The target was a PrcB C-terminal domain-containing protein from Flavobacteriia.

Target sequence: MKNYIKTFSLLFLAISSLTLTTGCGGKKMDTPEKTFGLTSYYDVMLEGNNSNHENQEAIIVESEEAMQEMMAQINSTRKPGLKIPSVNFKKEALIFAYGGQKSTGGFSVEVTEVRNEKSLLHFNFELIKADGDMATMSITTPFKIIKVERDDKKITASF

Starting minibinder: PRRVVFYNPALSLEVDDDGNVTLRFDPRGRLPERDVEEFRRIARRYGLERPAEEYLAYLAARA

Here is the predicted structure of the unmutated complex.
């Protein structure tokens, strides 16, 4: 980590200014995307308001079989289903963060803490209600699925 | 022991003597411009430049 960091720093300096794909900005993006992502720690793969999972919990998924089963639950009431994430489970894992059942829309599941330790990578999630009075009375089950690199660490998550 | 090396209601960074780090975020929060450069400087000291710039870009997109 120490010696290789100097080498990576040189390379990343050359690239750091080019990650802004929407160069011209300021068009229809007066409001930010709701999803907060830190691609250094995780990628957001999917999110939505109907997971068919009523309990609030975060579940670490470390195999293709488990992912397919959990995606089948999410997709059981959808036509068409959400696209199945492409994951290399030898190097990566998923976290299925279920916000629990709500009687209205307007909730999202968000990462609020990343704790990075030598042998542990931990994510806290929080259920966030958007400001505003959308007041649509419907049963929702908000969720977010993130992909993380294992990096020889235990992956944990909680609300 | 863990120490808070940067704090704002919207964002905190904690470290310990082993180099473990914790980033904590308020998704609804705002970071005043006067604190942005201090946050960058501290994040750089702890090797967190990339996640720090990602968070700052998110805040800027919300503004």
């Amino acid at each position: 980590m120490k010696n290789y960091i100097k080498t990576f720093s040189l390379l990343f300096l050359a690239i750091s200014s080019l990650t802004l794909t929407t160069g011209c900005g300021g068009k229809k993006m007066d409001t930010p995307e709701k999803t907060f992502g830190l691609t250094s720690y995780y990628d957001v793969m999917l999110e939505g308001n109907n997971s068919n999972h009523e309990n609030q919990e975060a579940i670490i998924v470390e195999s293709e079989e488990a992912m397919q089963e959990m995606m089948a639950q999410i997709n059981s009431t959808r036509k068409p289903g959400l696209k199945i994430p492409s994951v290399n489970f030898k190097k990566e894992a998923l976290i299925f963060a279920y916000g629990g059942q709500k009687s209205t829309g307007g909730f999202s599941v968000e990462v609020t803490e990343v704790r990075n330790e030598k042998s542990l990578l931990h994510f806290n999630f929080e259920l966030i209600k958007a400001d505003g009075d959308m007041a649509t009375m419907s049963i929702t089950t908000p969720f977010k699925i993130i992909k993380v690199e294992r990096d020889d660490k235990k992956i944990t998550a909680s609300f | 022991p863990r120490r808070v090396v940067f704090y704002n209601p919207a964002l905190s960074l904690e470290v310990d003597d082993d180099g473990n780090v914790t980033l904590r975020f308020d998704p609804r929060g705002r970071l005043p411009e006067r604190d942005v450069e201090e946050f960058r400087r501290i994040a750089r000291r702890y090797g967190l430049e990339r996640p720090a710039e990602e968070y700052l870009a998110y805040l800027a997109a919300r503004a």

All structures and binding effects below are model predictions, not experimental findings.

## Variant 1

The binder received Phe25Ala and Arg50Ser. Phe25 had packed against target Phe36, Leu38 and Thr112, and Arg50 had hydrogen-bonded to target Ser40. Predicted affinity was far lower, and no reliable binding mode emerged. Removing the aromatic ring plausibly cost hydrophobic packing.

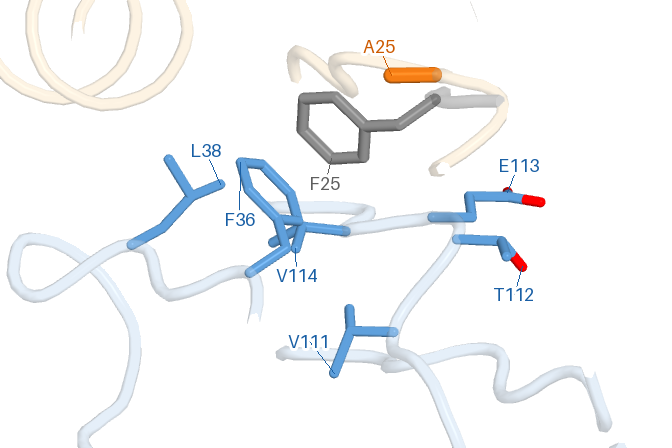
Phe25Ala near target Phe36, Leu38 and Thr112, with the old side chain gray, the new one orange and target residues blue. Only one of the repeated predictions is pictured each time, with dashes for its possible hydrogen bonds; the description keeps to bonds found in a majority of the models.

## Variant 2

Asn20Lys, Thr22Ser, Leu23Tyr and Arg28Gly altered the binder's third strand and following loop. The strand residues had contacted the target's Glu113–Lys118 stretch, and Arg28 had formed a salt bridge with target Asp131. The calculation strongly disfavored the variant and could not place it reliably. Losing the salt bridge may have contributed.

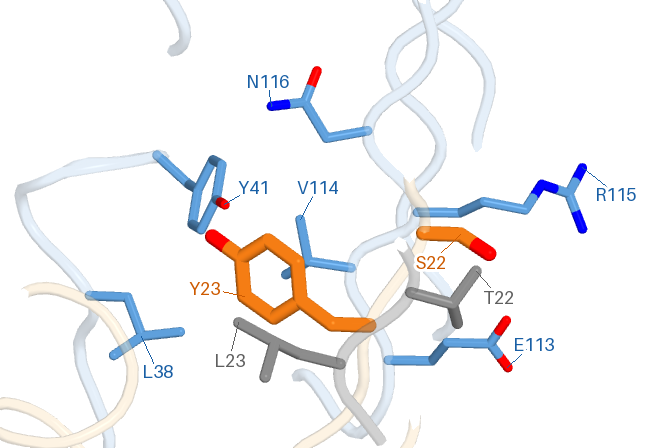
Leu23Tyr and Thr22Ser near target Glu113, Val114 and Arg115.

## Variant 3

Phe25Lys, Pro27Leu, Arg50Leu and Arg62Leu came together. Besides the Phe25 and Arg50 contacts, Pro27 had rested on target Glu110 and Thr112; Arg62 had no stable partner. The set was predicted to impair binding severely, leaving the docking uncertain. Lysine's charge probably suited the nonpolar surroundings of position 25 poorly.

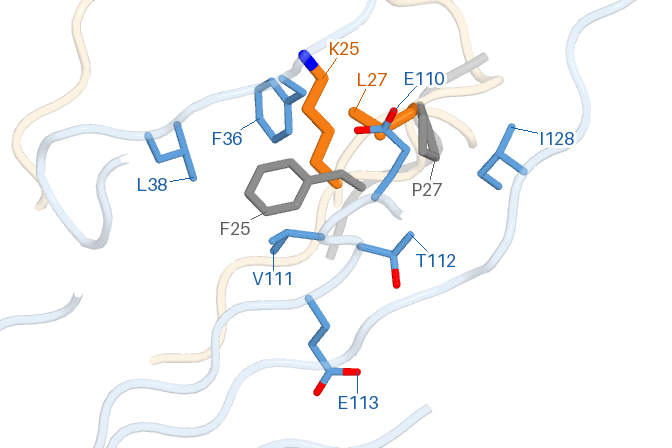
Phe25Lys and Pro27Leu near target Phe36, Leu38, Glu110 and Thr112.

## Variant 4

Glu54Ser and Ala57Arg lay in the binder's second helix. Glu54 had hydrogen-bonded to target Thr39 and Ser40, whereas Ala57 made no lasting contact. The pair was predicted to stabilize the complex, and the variant became the current lead. The binder shifted, with Ser54 bonding to the backbone of target Tyr42 and Arg57 forming a salt bridge with target Asp43. Either the shorter polar side chain or the added charge could have helped.

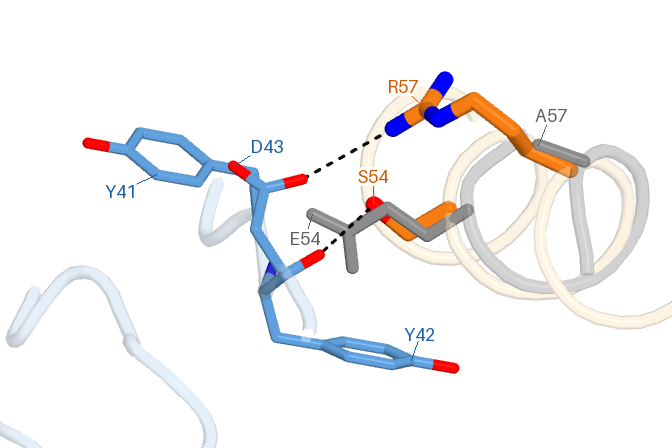
Glu54Ser and Ala57Arg near target Tyr41, Tyr42 and Asp43.

## Variant 5

The current lead received Val4Leu, Arg50Asp, Pro51Lys and Ser54Glu. Arg50 had paired with target Glu149, Pro51 had grazed Ser40, and Ser54 had bonded to Tyr42; Val4 lacked a partner. The variant was far inferior by the score and had no dependable binding mode. Charge reversal near Glu149 and the return of the longer glutamate were both possible causes.

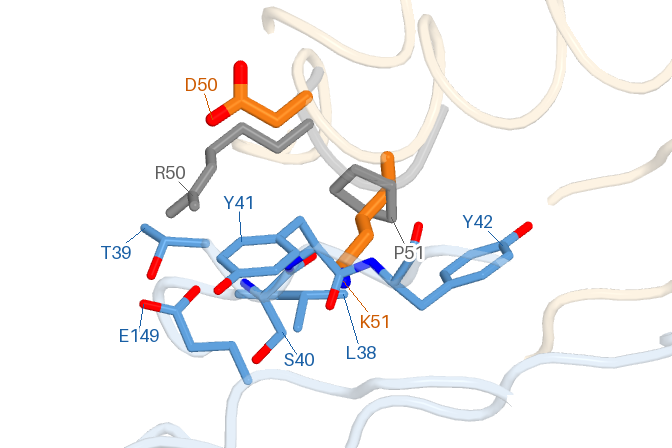
Arg50Asp and Pro51Lys near target Ser40, Tyr41 and Glu149.

## Variant 6

Phe25Pro, Tyr55Val and Tyr58Leu replaced aromatic binder residues. Phe25 had paired its backbone with target Thr112, Tyr55 had leaned on Tyr42, and Tyr58 had hydrogen-bonded to Glu110. Predicted affinity fell sharply, and the complex could not be modelled reliably. Proline lacks a backbone NH and may have disrupted strand pairing, while leucine cannot supply tyrosine's hydroxyl bond.

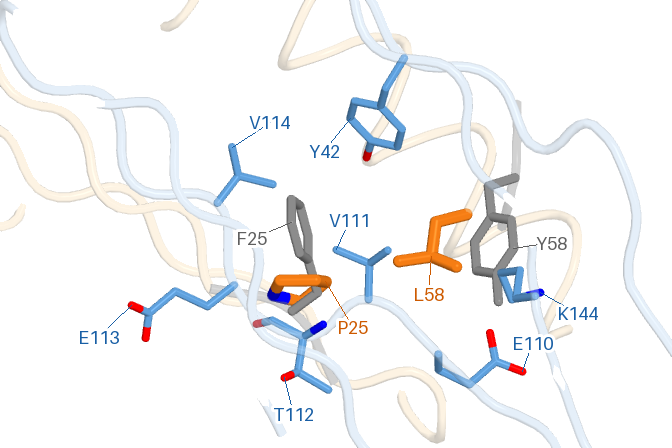
Tyr58Leu and Phe25Pro near target Glu110, Thr112 and Lys144.

## Variant 7

This variant combined Val21Ser, Ile42Val, Pro51Glu and Tyr55Ile. Val21 had paired its backbone with target Asn116, Pro51 had brushed Ser40, and Tyr55 had contacted Tyr42; binder Ile42 had no partner. The calculation favored the set, making it the current lead. In a shifted pose, Ser21 and Ile55 retained those contacts, while Glu51 packed against Ser40 and hydrogen-bonded to Asn116. That added polar contact may explain the gain, although no substitution was isolated.

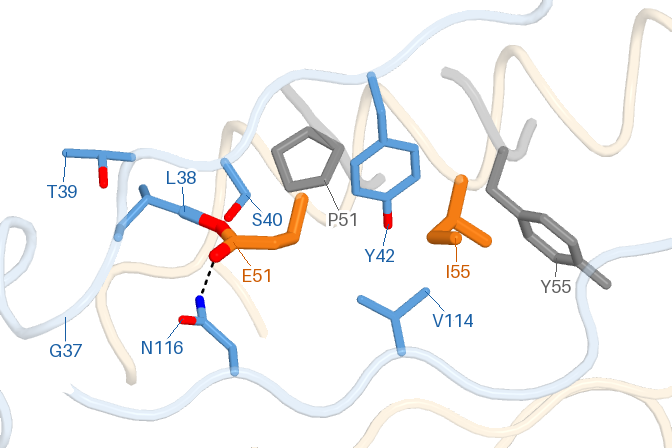
Pro51Glu and Tyr55Ile near target Ser40, Tyr42 and Asn116.

## Variant 8

Arg44Glu, Arg50Ala and Ile55Val followed. Binder Arg44 had sat near the like-charged target Lys34, Arg50 only skimmed the target, and Ile55 lay against Tyr42. The changes were predicted to improve binding and were carried forward as the current lead. The binder moved again: the Ala50 backbone bonded to target Ser40, and Val55 and Phe25 packed on Leu38, although Glu51 lost Asn116. Relieved repulsion and a closer fit of smaller side chains were plausible reasons.

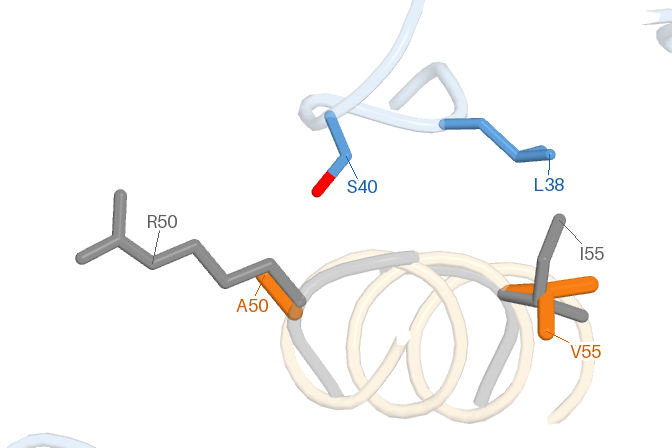
Arg50Ala and Ile55Val near target Leu38 and Ser40.

## Variant 9

Asn20Phe, Pro27Lys and Ala50Met replaced binder residues touching target Glu117 and Lys118, Glu110 and Thr112, and Ser40, respectively. Together they were predicted to destabilize the complex greatly. Lys27 gained a salt bridge to Glu110, but positions 20 and 50 lost their hydrogen bonds, and Arg28 lost its links to target Lys129 and Asp131. The proline may have held that binder loop in shape.

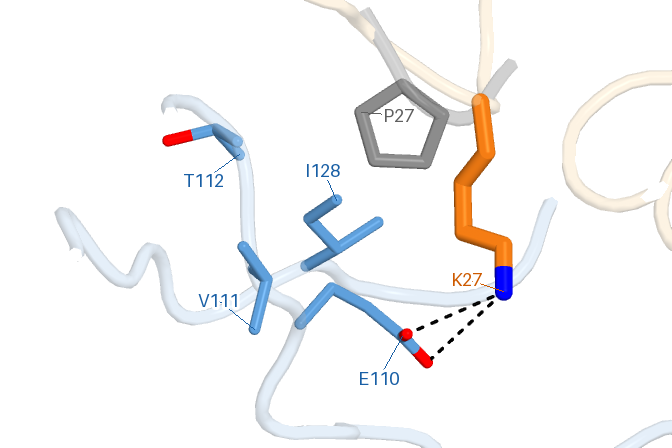
Pro27Lys near target Glu110, Thr112 and Ile128.

## Variant 10

The binder substitutions were Leu23Lys, Arg40Lys and Tyr58Ser. Leu23 had paired its backbone with target Val114, Tyr58 had packed on Gly37 and Leu38 and bonded to Glu110, and Arg40 had no partner. Predicted affinity was much lower. Lys23 kept the pairing, but Ser58 bonded to target Tyr42 in a shifted pose, and Phe25 left Leu38. Serine was probably too small to replace the ring.

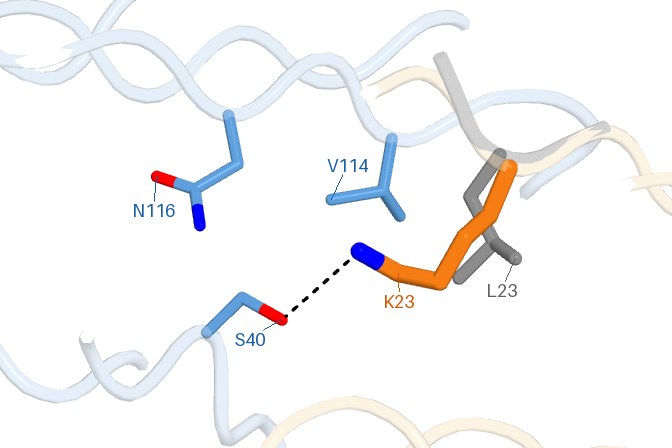
Leu23Lys near target Ser40, Val114 and Asn116.

## Variant 11

Phe25Leu and Tyr58Leu replaced binder rings that both contacted target Leu38. By the score, the variant was markedly inferior. Both leucines still packed within the target's Phe36–Leu38 segment, but the Glu110 bond disappeared, as did the Ser54 bonds to the backbone of target Thr39 and Ser40. Hydrophobicity alone apparently did not substitute for aromatic shape and the hydroxyl.

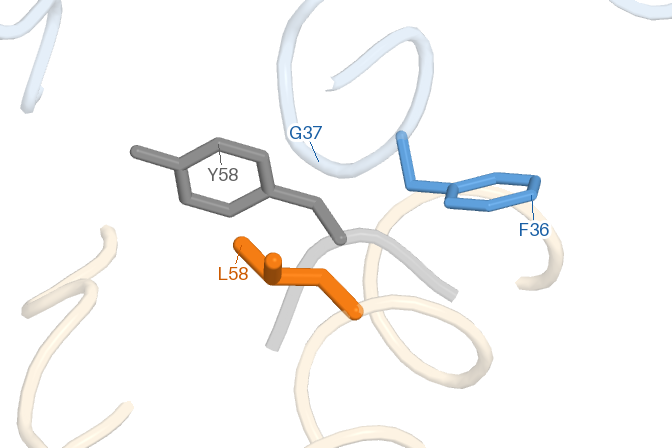
Tyr58Leu near target Phe36 and Gly37.

## Variant 12

Leu23Tyr was paired with Arg57Val. Leu23 had bonded to the target's Val114 backbone, and Arg57 by now only grazed Thr39. The pair was strongly disfavored by the calculation. The binder shifted, bringing Tyr23 onto target Tyr41 and Val57 onto Phe36, with strand pairing intact. These contacts did not explain the decline.

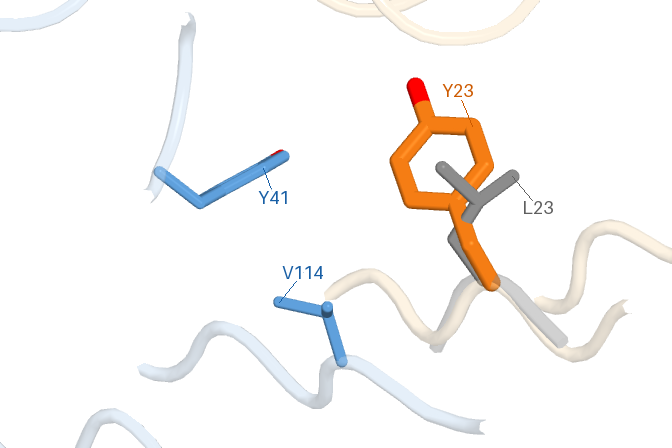
Leu23Tyr near target Tyr41 and Val114.

## Variant 13

Thr22His, Arg24Tyr and Phe25Trp changed the binder's third strand. Thr22 and Arg24 had touched target Glu113, the arginine through a salt bridge, and Phe25 had packed on Leu38, Val111 and Thr112. The set was predicted to impair binding heavily. His22 hydrogen-bonded to Glu113 and Trp25 spread along Val111–Val114, but the salt bridge vanished and positions 25 and 55 lost Leu38. The bulkier ring may have crowded the helix away.

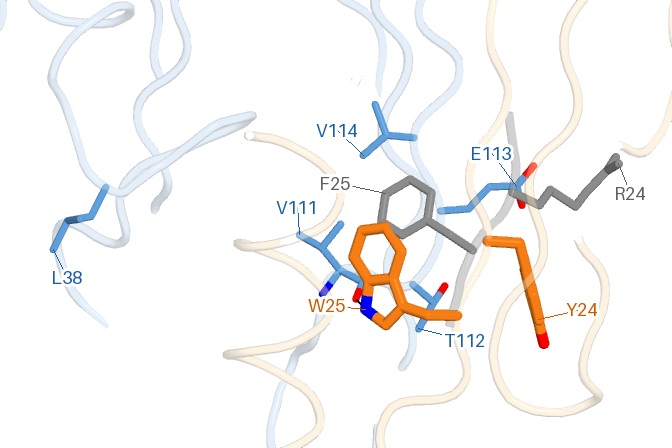
Phe25Trp and Arg24Tyr near target Leu38, Val111 and Glu113.

## Variant 14

Thr22Ser, Leu23Asp, Phe25Leu and Ala61Asn were combined. The first three positions had engaged target Thr112–Val114, with Phe25 also reaching Leu38; Ala61 had brushed Phe36. Predicted affinity was lower. Ser22 bonded to Glu113 and Asp23 met Thr35 and Leu38, while Leu25 kept only its backbone bond. Reduced packing and a carboxylate beside a nonpolar residue were likely costs.

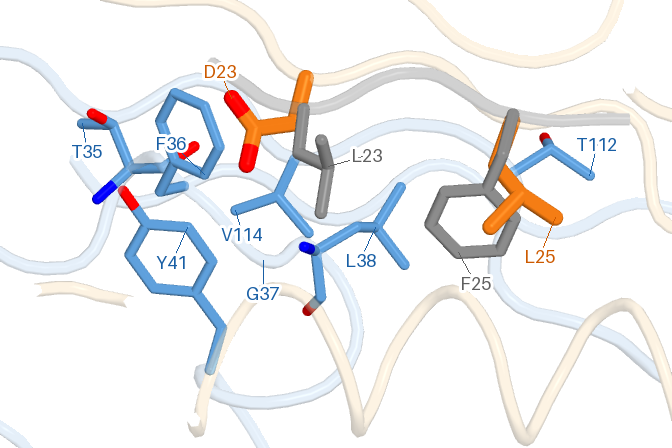
Leu23Asp and Phe25Leu near target Thr35, Leu38 and Thr112.

## Variant 15

Leu23Tyr was joined by Glu53Met and Ala61Asn. Binder Leu23 had paired with target Val114, Ala61 had grazed Phe36, and Glu53 lacked a partner. Predicted affinity was essentially unchanged, and the current lead was retained. Tyr23 packed on Val114 and Glu51 regained Asn116, but Phe25 lost Leu38. Tyrosine at position 23 thus seemed tolerable, suggesting that the declines in variants 2 and 12 involved the accompanying substitutions.

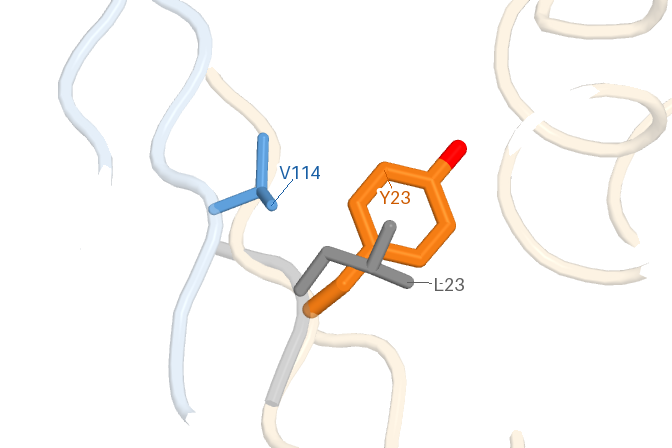
Leu23Tyr beside target Val114.

## Variant 16

The binder received Arg28His, Glu53Tyr and Ala61Ile. Arg28 had engaged target Ile128, Lys129 and Asp131, while the other two made little or no contact. The variant was predicted to destabilize the complex. His28 merely brushed Ile128, and neither Tyr53 nor Ile61 gained a firm contact. Shorter and mostly uncharged, histidine probably could not replace arginine's salt bridge.

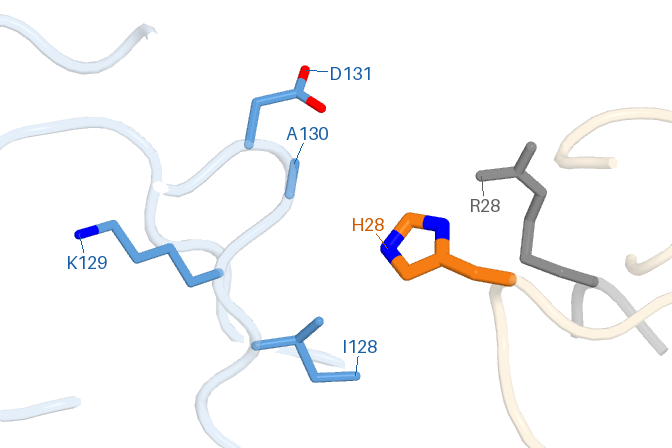
Arg28His near target Ile128, Lys129 and Asp131.

## Final design

Variant 8 was the best overall, with far higher predicted affinity than the start and a confidently modelled interface. It carried Val21Ser, Ile42Val, Arg44Glu, Arg50Ala, Pro51Glu, Glu54Ser, Tyr55Val and Ala57Arg.

Final sequence: PRRVVFYNPALSLEVDDDGNSTLRFDPRGRLPERDVEEFRRVAERYGLEAEAESVLRYLAARA

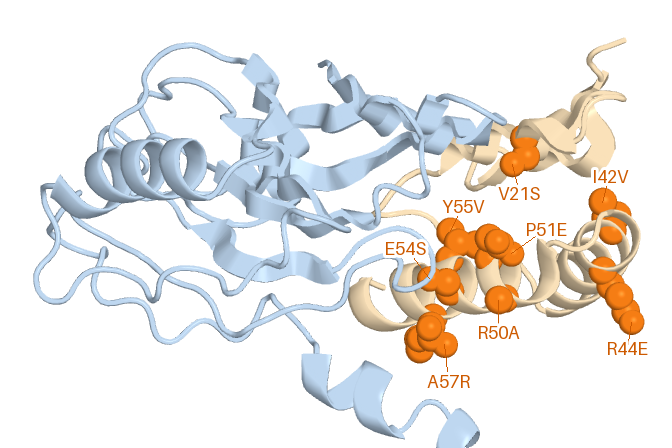
The final complex, with the target pale blue, the binder pale orange and side chains that differ from the start as orange spheres.

## What the predictions favor

The predictions favor a binder strand whose backbone at positions 21, 23 and 25 pairs with target Asn116, Val114 and Thr112. They favor aromatic Phe25 and Tyr58 against target Leu38, with the tyrosine hydroxyl reaching Glu110. Binder Arg24 and Arg28 supply long, positive side chains for target Glu113 and Asp131, while Pro27 rests on Glu110 and Thr112 and Asn20 bonds to the Lys118 backbone. Facing the target's Leu38–Tyr41 loop, the preferred helix carries small Ala50, Ser54 and Val55 alongside Glu51.

Because substitutions always came in groups, individual preferences remain inferences. The calculations argue against replacing Phe25, Pro27 or Tyr58, removing the charge of Arg24 or Arg28, enlarging Ala50 or Ser54, and keeping a positive charge near target Lys34.